# Antibody Fv variants against toxin HicA

The target is toxin HicA from the Microgenomates group.

Target sequence: MSKLPFLKSREVLSLLFACGFEKVCTTGSHIRLRKGKHLVTVAFHSKGSIPVGTLKSIIRQSGLTQEEFFKRKP

Starting Fv, numbered sequentially along each chain: VH: QVQLQESGPGLVKPSQTLSLTCSFSGFSFDDLEYFWGWIRQPSGKGLEWLATITFSDITAHNPSLKSRLTISKDTSKNQVSLKITSVTAADTAVYFCARFKHGYPKYWGQGTLVTVSS VL: DIQMTQSTSSLSASVGDRVTITCRASQRISKFLAWYQQKPGKAVKLLIYLASRLQSGVPSRFSGSGSGTDYTLTISSLQQEDFATYFCQQYYTLSYTFGQGTKLEIK

Predicted starting complex, target first:
């Protein structure tokens, strides 16, 4: 809805873990996370923000609305 | 060993701000699978989650108390803090800090009693 | 919010008994449920996570089971040190909620 923030991959991972996702496996820089039926893959990089389109895809894969993802509301 | 220690005022007057600090040891803040938060328990009653904060400063608050809660961290001191504004007798409780993994508090402090009394 | 109900607030049992404590969620929580032990003067202790996974260092007499909305904690042979209050907690949603607790008294 509103403009998405610029987030690093570690910030996105931290948020996914806080939303109840668990790491399933790691292949290279790609980390696969699961919560129930939802699977999300995040490419981990120590530098730079995740492109906005990639962040939108991660949120969609997570099964959360953008508001839920960022505000962590019930 | 992971250790958590709450520090708080003991007694607070109504309408004042309650401030709590939790000191952590035995880990670093950069383990992304963990985050930190606060849980309270009124005497003889159930547990109520208050707020959490992640390594990246992403916060969440119990919606019934959200406007009154502020959670913050100071990584240089290994501390997480909670403020509750405009306290009433209903805020009298034992306050626990905890280290959460994936949504469940895995490590708990001993708790600190805060009494709100005129 | 998801309400967590522990229908028994207090339970008496003898050393050696098999004890079952129940917890019901107001909606399905997909096994995102944890159990805790609280003793006076001690830190709260995690027993079970993900409904059935035993936390490291917890005696094997503790076990958890359940799915959907109904979950149980079982102590297969009650010991004197198991006198405590037991709580369930859901972490399926981001608004974490706890059951009201079951106090286990050993007779």
């Amino acid at each position: 809805m509103s403009k998405l923030p610029f987030l690093k991959s570690r910030e996105v991972l931290s948020l996914l873990f806080a939303c109840g996702f668990e790491k399933v496996c790691t292949t290279g820089s790609h980390i696969r996370l699961r919560k129930g039926k939802h699977l999300v893959t995040v490419a981990f990089h120590s530098k730079g923000s995740i492109p906005v389109g990639t962040l939108k895809s991660i949120i969609r894969q997570s099964g959360l609305t953008q508001e839920e993802f960022f505000k962590r509301k019930p | 060993q992971v250790q958590l220690q709450e520090s708080g005022p003991g007694l607070v007057k109504p309408s004042q701000t309650l401030s709590l600090t939790c000191s952590f040891s035995g880990f670093s803040f950069d383990d992304l699978e963990y985050f930190w938060g606060w849980i309270r328990q009124p005497s003889g009653k159930g547990l109520e989650w208050l707020a959490t904060i992640t390594f990246s400063d992403i916060t969440a608050h119990n919606p019934s108390l959200k406007s009154r809660l502020t959670i913050s961290k100071d990584t240089s001191k290994n501390q997480v803090s909670l403020k509750i504004t405009s306290v009433t007798a209903a805020d009298t409780a034992v306050y626990f800090c905890a280290r959460f993994k994936h949504g469940y508090p895995k490590y708990w402090g001993q708790g600190t009693l805060v009494t709100v009394s005129s | 919010d998801i309400q967590m109900t522990q229908s028994t607030s207090s339970l008496s049992a003898s050393v050696g008994d098999r004890v079952t404590i129940t917890c019901r969620a107001s909606q399905r929580i997909s096994k995102f449920l944890a159990w805790y032990q609280q003793k006076p003067g001690k830190a709260v202790k995690l027993l079970i996570y993900l409904a059935s996974r035993l936390q490291s260092g917890v005696p094997s007499r503790f076990s958890g089971s359940g799915s959907g909305t109904d979950y149980t904690l079982t102590i297969s042979s009650l010991q004197q040190e198991d006198f405590a209050t037991y709580f369930c907690q859901q972490y399926y949603t981001l608004s974490y909620t706890f059951g009201q607790g079951t106090k286990l008294e050993i007779k």

All structures and effects on binding are computed rather than measured, reflecting how a structure prediction model judges each interface.

## Step 1: heavy S56V

Heavy S56, in CDR-H2, only grazes target R10, E11 and S14. With valine here, computed binding goes up, and the mutation joins the parent sequence. The valine rests against target E11, so a slightly larger side chain probably fills space that serine leaves open.

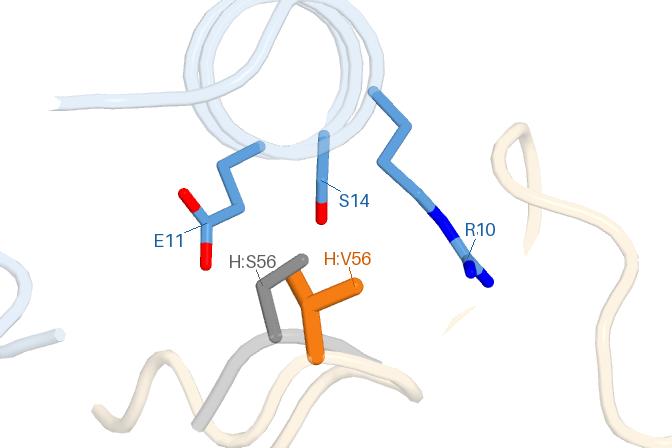
Heavy S56V beside target R10, E11 and S14, with the old side chain gray, the new one orange and target residues blue. Throughout, dashed lines are the polar contacts of just the one model drawn; the discussion ignores those that don't recur across predictions.

## Step 2: heavy V56N

Heavy V56, lying against target E11, becomes asparagine. Computed binding holds about level, and valine stays. Asparagine keeps the E11 contact, while heavy F55 picks up target E11 and S14. Since a polar residue does as well, size may matter more here than hydrophobicity.

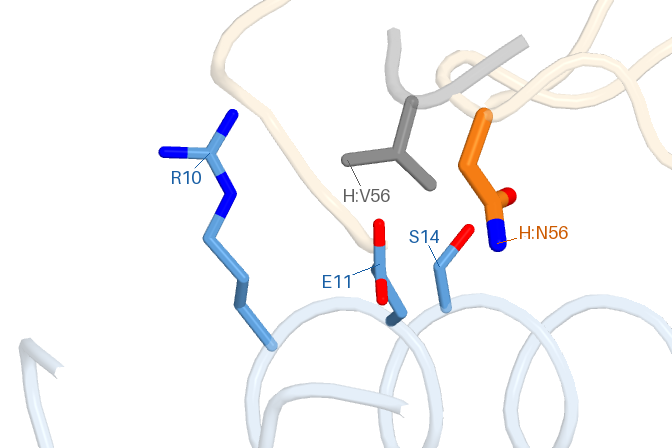
Heavy V56N with target R10, E11 and S14.

## Step 3: light Y92F

Light Y92, in CDR-L3, lies against target K35 and forms a backbone hydrogen bond with it. Removing its hydroxyl leaves computed binding essentially unchanged, so the parent sequence keeps tyrosine. Phenylalanine loses the packing but retains the hydrogen bond, which suggests that the hydroxyl contributes little.

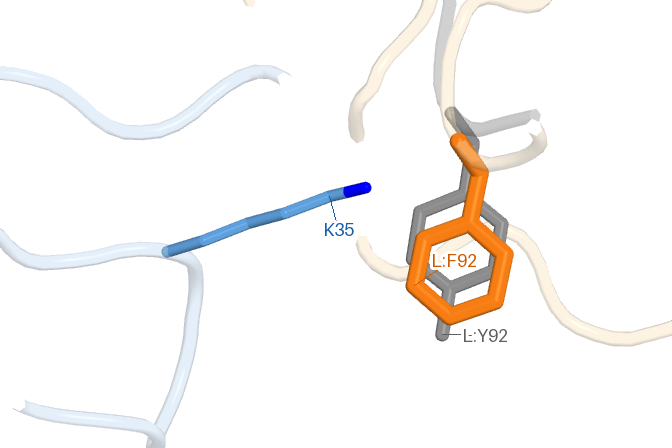
Light Y92F next to target K35.

## Step 4: heavy H102K

Lysine replaces heavy H102, a CDR-H3 residue that contacts target E22. Computed binding goes down, and the mutation is dropped. Lysine still touches E22 and even forms a salt bridge with it, so the contacts do not explain the loss. One possibility is that desolvating and ordering the long, charged side chain costs more than the pairing returns.

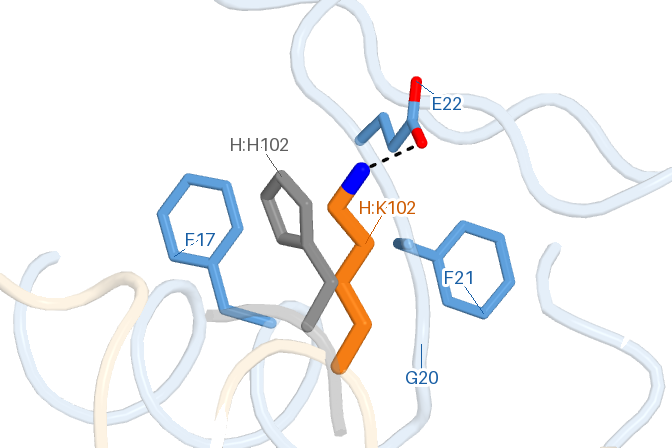
Heavy H102K among target F17, G20, F21 and E22.

## Step 5: heavy A60L

Heavy A60, in CDR-H2, sits against target R72. Enlarging it to leucine sends computed binding down, and alanine remains. Leucine loses R72 and only brushes target A18 and K71, while light R53 gains a salt bridge with target E22. The larger side chain may fit poorly and shift the interface.

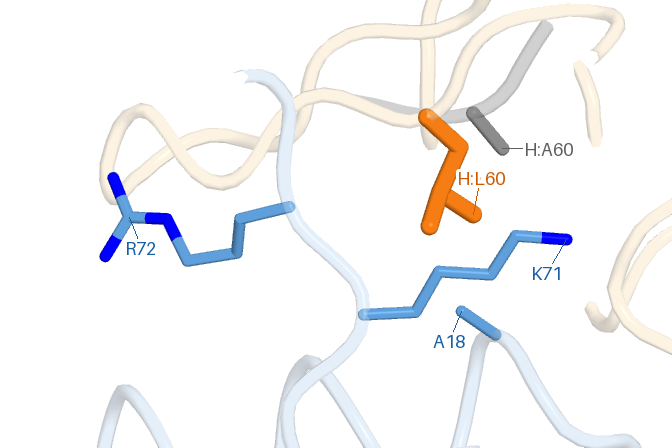
Heavy A60L with target A18, K71 and R72.

## Step 6: heavy E33D

Heavy E33, in CDR-H1, leans on target F17, and aspartate shortens it by a methylene while keeping its charge. Computed binding drops sharply, so glutamate is retained. The variant cannot be placed reliably on the target, leaving no contacts to interpret. Negative charge alone is apparently insufficient here.

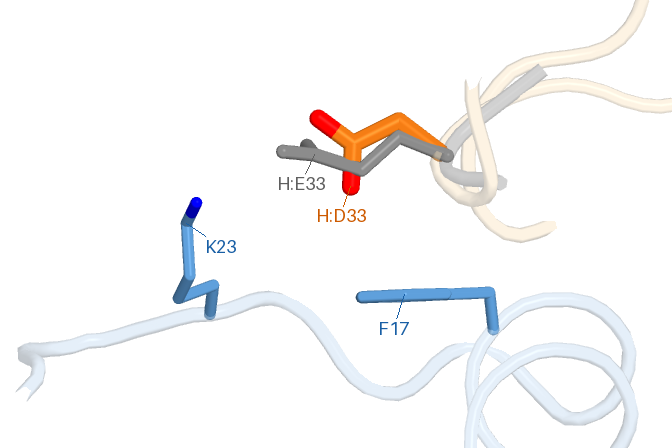
Heavy E33D shown with target F17 and K23.

## Step 7: heavy D57P

Heavy D57, in CDR-H2, skims target K73 and P74 at the C-terminus. Proline makes no appreciable difference to computed binding and is not carried forward. Only a faint contact with P74 remains. The position seems peripheral, tolerating both the loss of charge and a more constrained backbone.

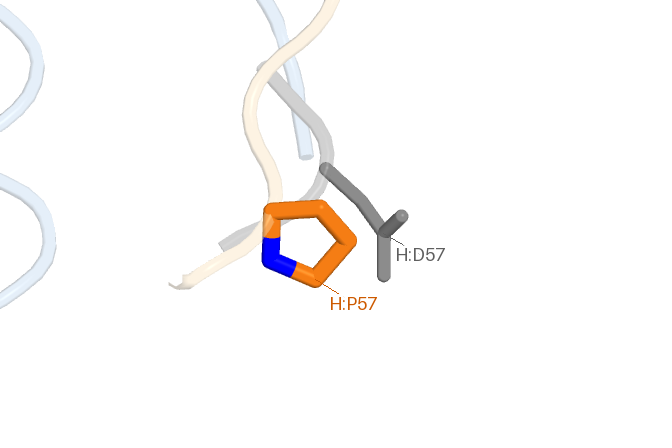
Heavy D57P, with no target residue near enough to draw.

## Step 8: light Y96A

Light Y96, in CDR-L3, hydrogen-bonds to target R72 and to the backbone of target A18. When it is cut back to alanine, computed binding falls, and the parent sequence stands. Alanine makes no persistent contact with the target. The likely cost is the loss of the hydroxyl and the ring that holds it within bonding distance.

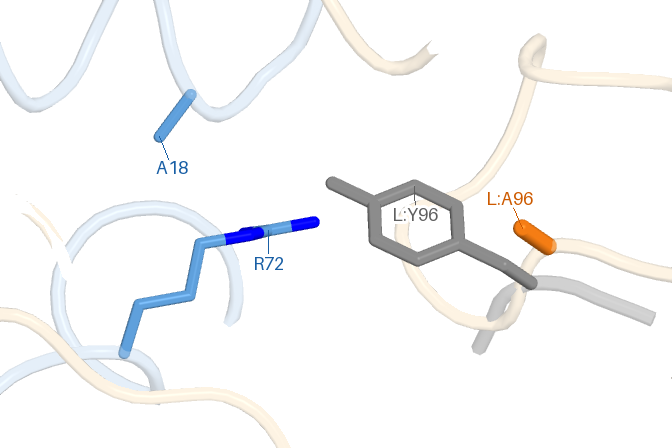
Light Y96A with target A18 and R72.

## Step 9: heavy V56R

This mutation swaps heavy V56, which contacts target E11, for arginine. Computed binding goes down steeply, and valine stays. No dependable pose emerges. Although arginine could in principle pair with E11, it may be too long for a site that accepts valine and asparagine, and nearby target R10 may repel it.

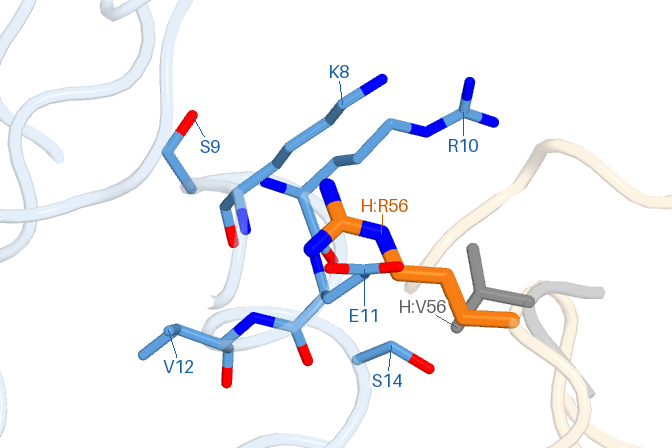
Heavy V56R laid onto the earlier design's pose, with target K8, S9, R10, E11, V12 and S14.

## Step 10: light L50Y

Light L50, in CDR-L2, has only a glancing contact with target E22. With tyrosine in its place, computed binding is about the same, and leucine is kept. The ring finds no lasting partner on the target, suggesting that this position contributes little. Light R53 again gains a salt bridge with E22, without evident benefit.

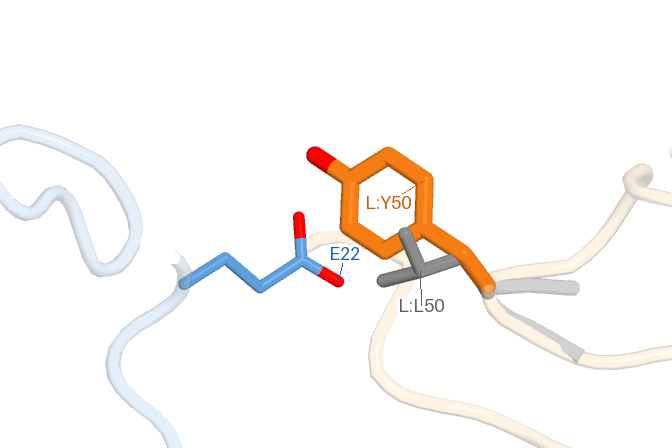
Light L50Y near target E22.

## Step 11: light L94R

Light L94, in CDR-L3, touches target C19 and is changed to arginine. Computed binding rises, and the mutation enters the parent sequence alongside heavy S56V. Arginine lies against target A18, C19 and K71 and hydrogen-bonds to the backbone of target F69. Its advantage is probably reach: the aliphatic stem supplies packing while the guanidinium can donate to a backbone carbonyl, which leucine's side chain cannot do.

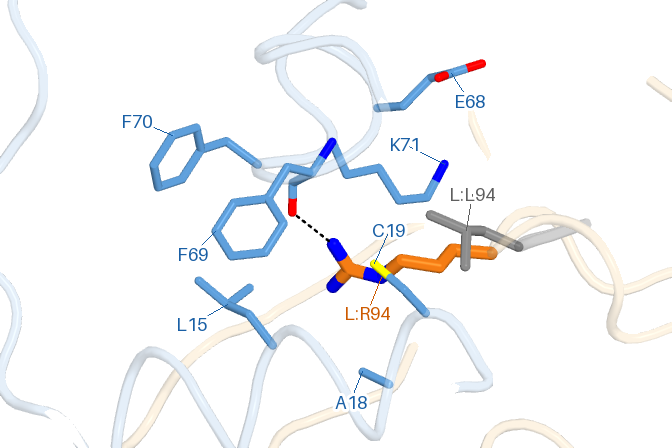
Light L94R among target L15, A18, C19, E68, F69, F70 and K71.

## Step 12: heavy E33F

Heavy E33, still against target F17, now becomes phenylalanine. The result is a large fall in computed binding, and the mutation is discarded. The predicted complex is too uncertain to show whether the rings meet. Taken with the aspartate result, this suggests that the position needs glutamate's length and charge together.

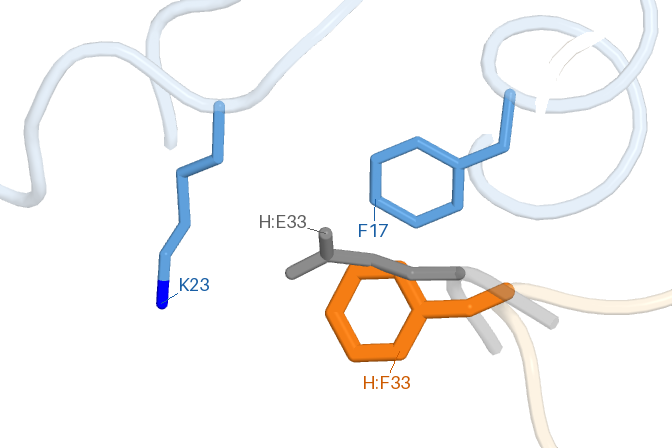
Heavy E33F shown with target F17 and K23.

## Step 13: heavy H102S

In the current parent sequence, heavy H102 contacts target F17 and E22. Substituting serine leaves computed binding roughly where it is, and histidine stays. Serine gives up those contacts and settles against target G20. The imidazole therefore seems dispensable, and the loss with lysine more likely comes from lysine's own length or charge.

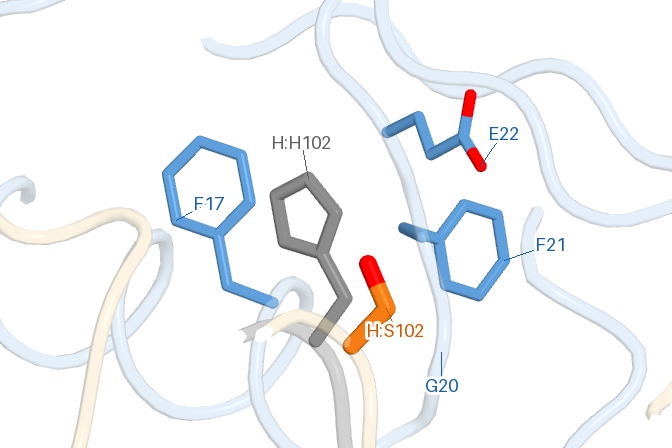
Heavy H102S among target F17, G20, F21 and E22.

## Step 14: light F32N

Light F32, in CDR-L1, rests on target K35. With asparagine there, computed binding goes up by a wide margin, and the parent sequence takes the mutation. Asparagine keeps the K35 contact and adds a hydrogen bond to the backbone of target G20.

Elsewhere, heavy H102 forms a backbone-to-backbone hydrogen bond with G20, light Y91 packs against that glycine, and heavy V56 reaches target R10. Glycine leaves its backbone accessible, and trading a bulky ring for a small amide plausibly lets both antibody chains close in on it.

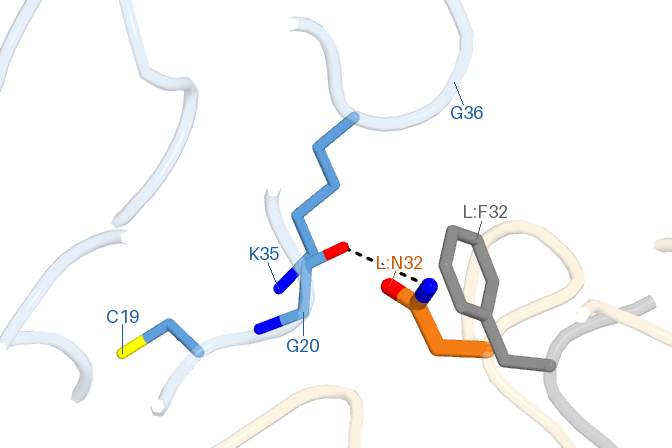
Light F32N with target C19, G20, K35 and G36.

## Step 15: light R53K

Light R53, in CDR-L2, forms a salt bridge with target E22 in the parent sequence. Computed binding barely moves on changing it to lysine, so arginine is retained. Lysine has no stable target contact, implying that the salt bridge adds little.

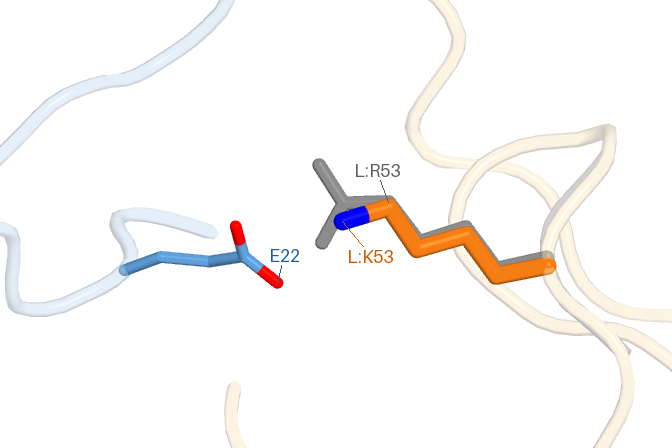
Light R53K near target E22.

## Heavy S56V with light F32N/L94R

The best design overall carries heavy S56V and light F32N/L94R. Its computed binding is far above that of the starting Fv, and its interface is predicted with confidence.

Final Fv: VH: QVQLQESGPGLVKPSQTLSLTCSFSGFSFDDLEYFWGWIRQPSGKGLEWLATITFVDITAHNPSLKSRLTISKDTSKNQVSLKITSVTAADTAVYFCARFKHGYPKYWGQGTLVTVSS VL: DIQMTQSTSSLSASVGDRVTITCRASQRISKNLAWYQQKPGKAVKLLIYLASRLQSGVPSRFSGSGSGTDYTLTISSLQQEDFATYFCQQYYTRSYTFGQGTKLEIK

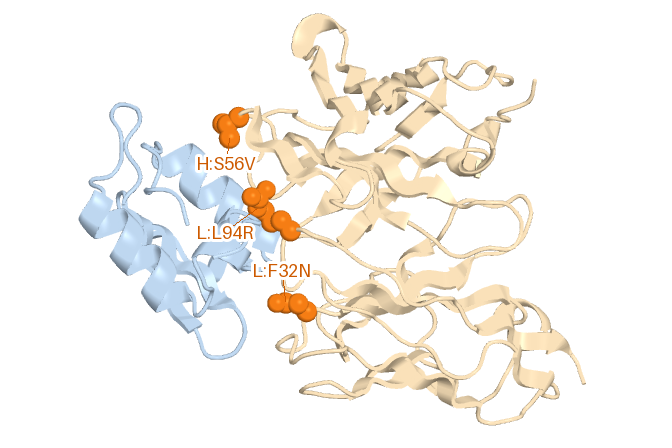
The whole final complex, with the target pale blue, the binder pale orange and side chains that differ from the start as orange spheres.

## What the predictions favor against HicA

The modelled interface centers on the target helix from R10 to C19 and the adjoining G20. Heavy L32, F35, T54, F55 and I58 line that helix, though no step tests them. Among the tested heavy positions, the predictions favor glutamate at 33 against target F17, a compact residue such as valine or asparagine at 56 against target E11, and a small alanine at 60.

On the light chain, they favor side chains that hydrogen-bond to the target's backbone: asparagine at 32 for target G20, arginine at 94 for target F69, and tyrosine at 96 for target A18. Heavy 57 and light 50, 53 and 92 each tolerate the substitution tried, and heavy 102 accepts histidine or serine.

The predictions argue against aspartate or phenylalanine at heavy 33, arginine at heavy 56, leucine at heavy 60, lysine at heavy 102 and truncation of light Y96. Salt bridges to target E22 bring no clear computed gain. Overall, predicted binding responds best to side chains that fit closely along the helix and reach exposed target backbone.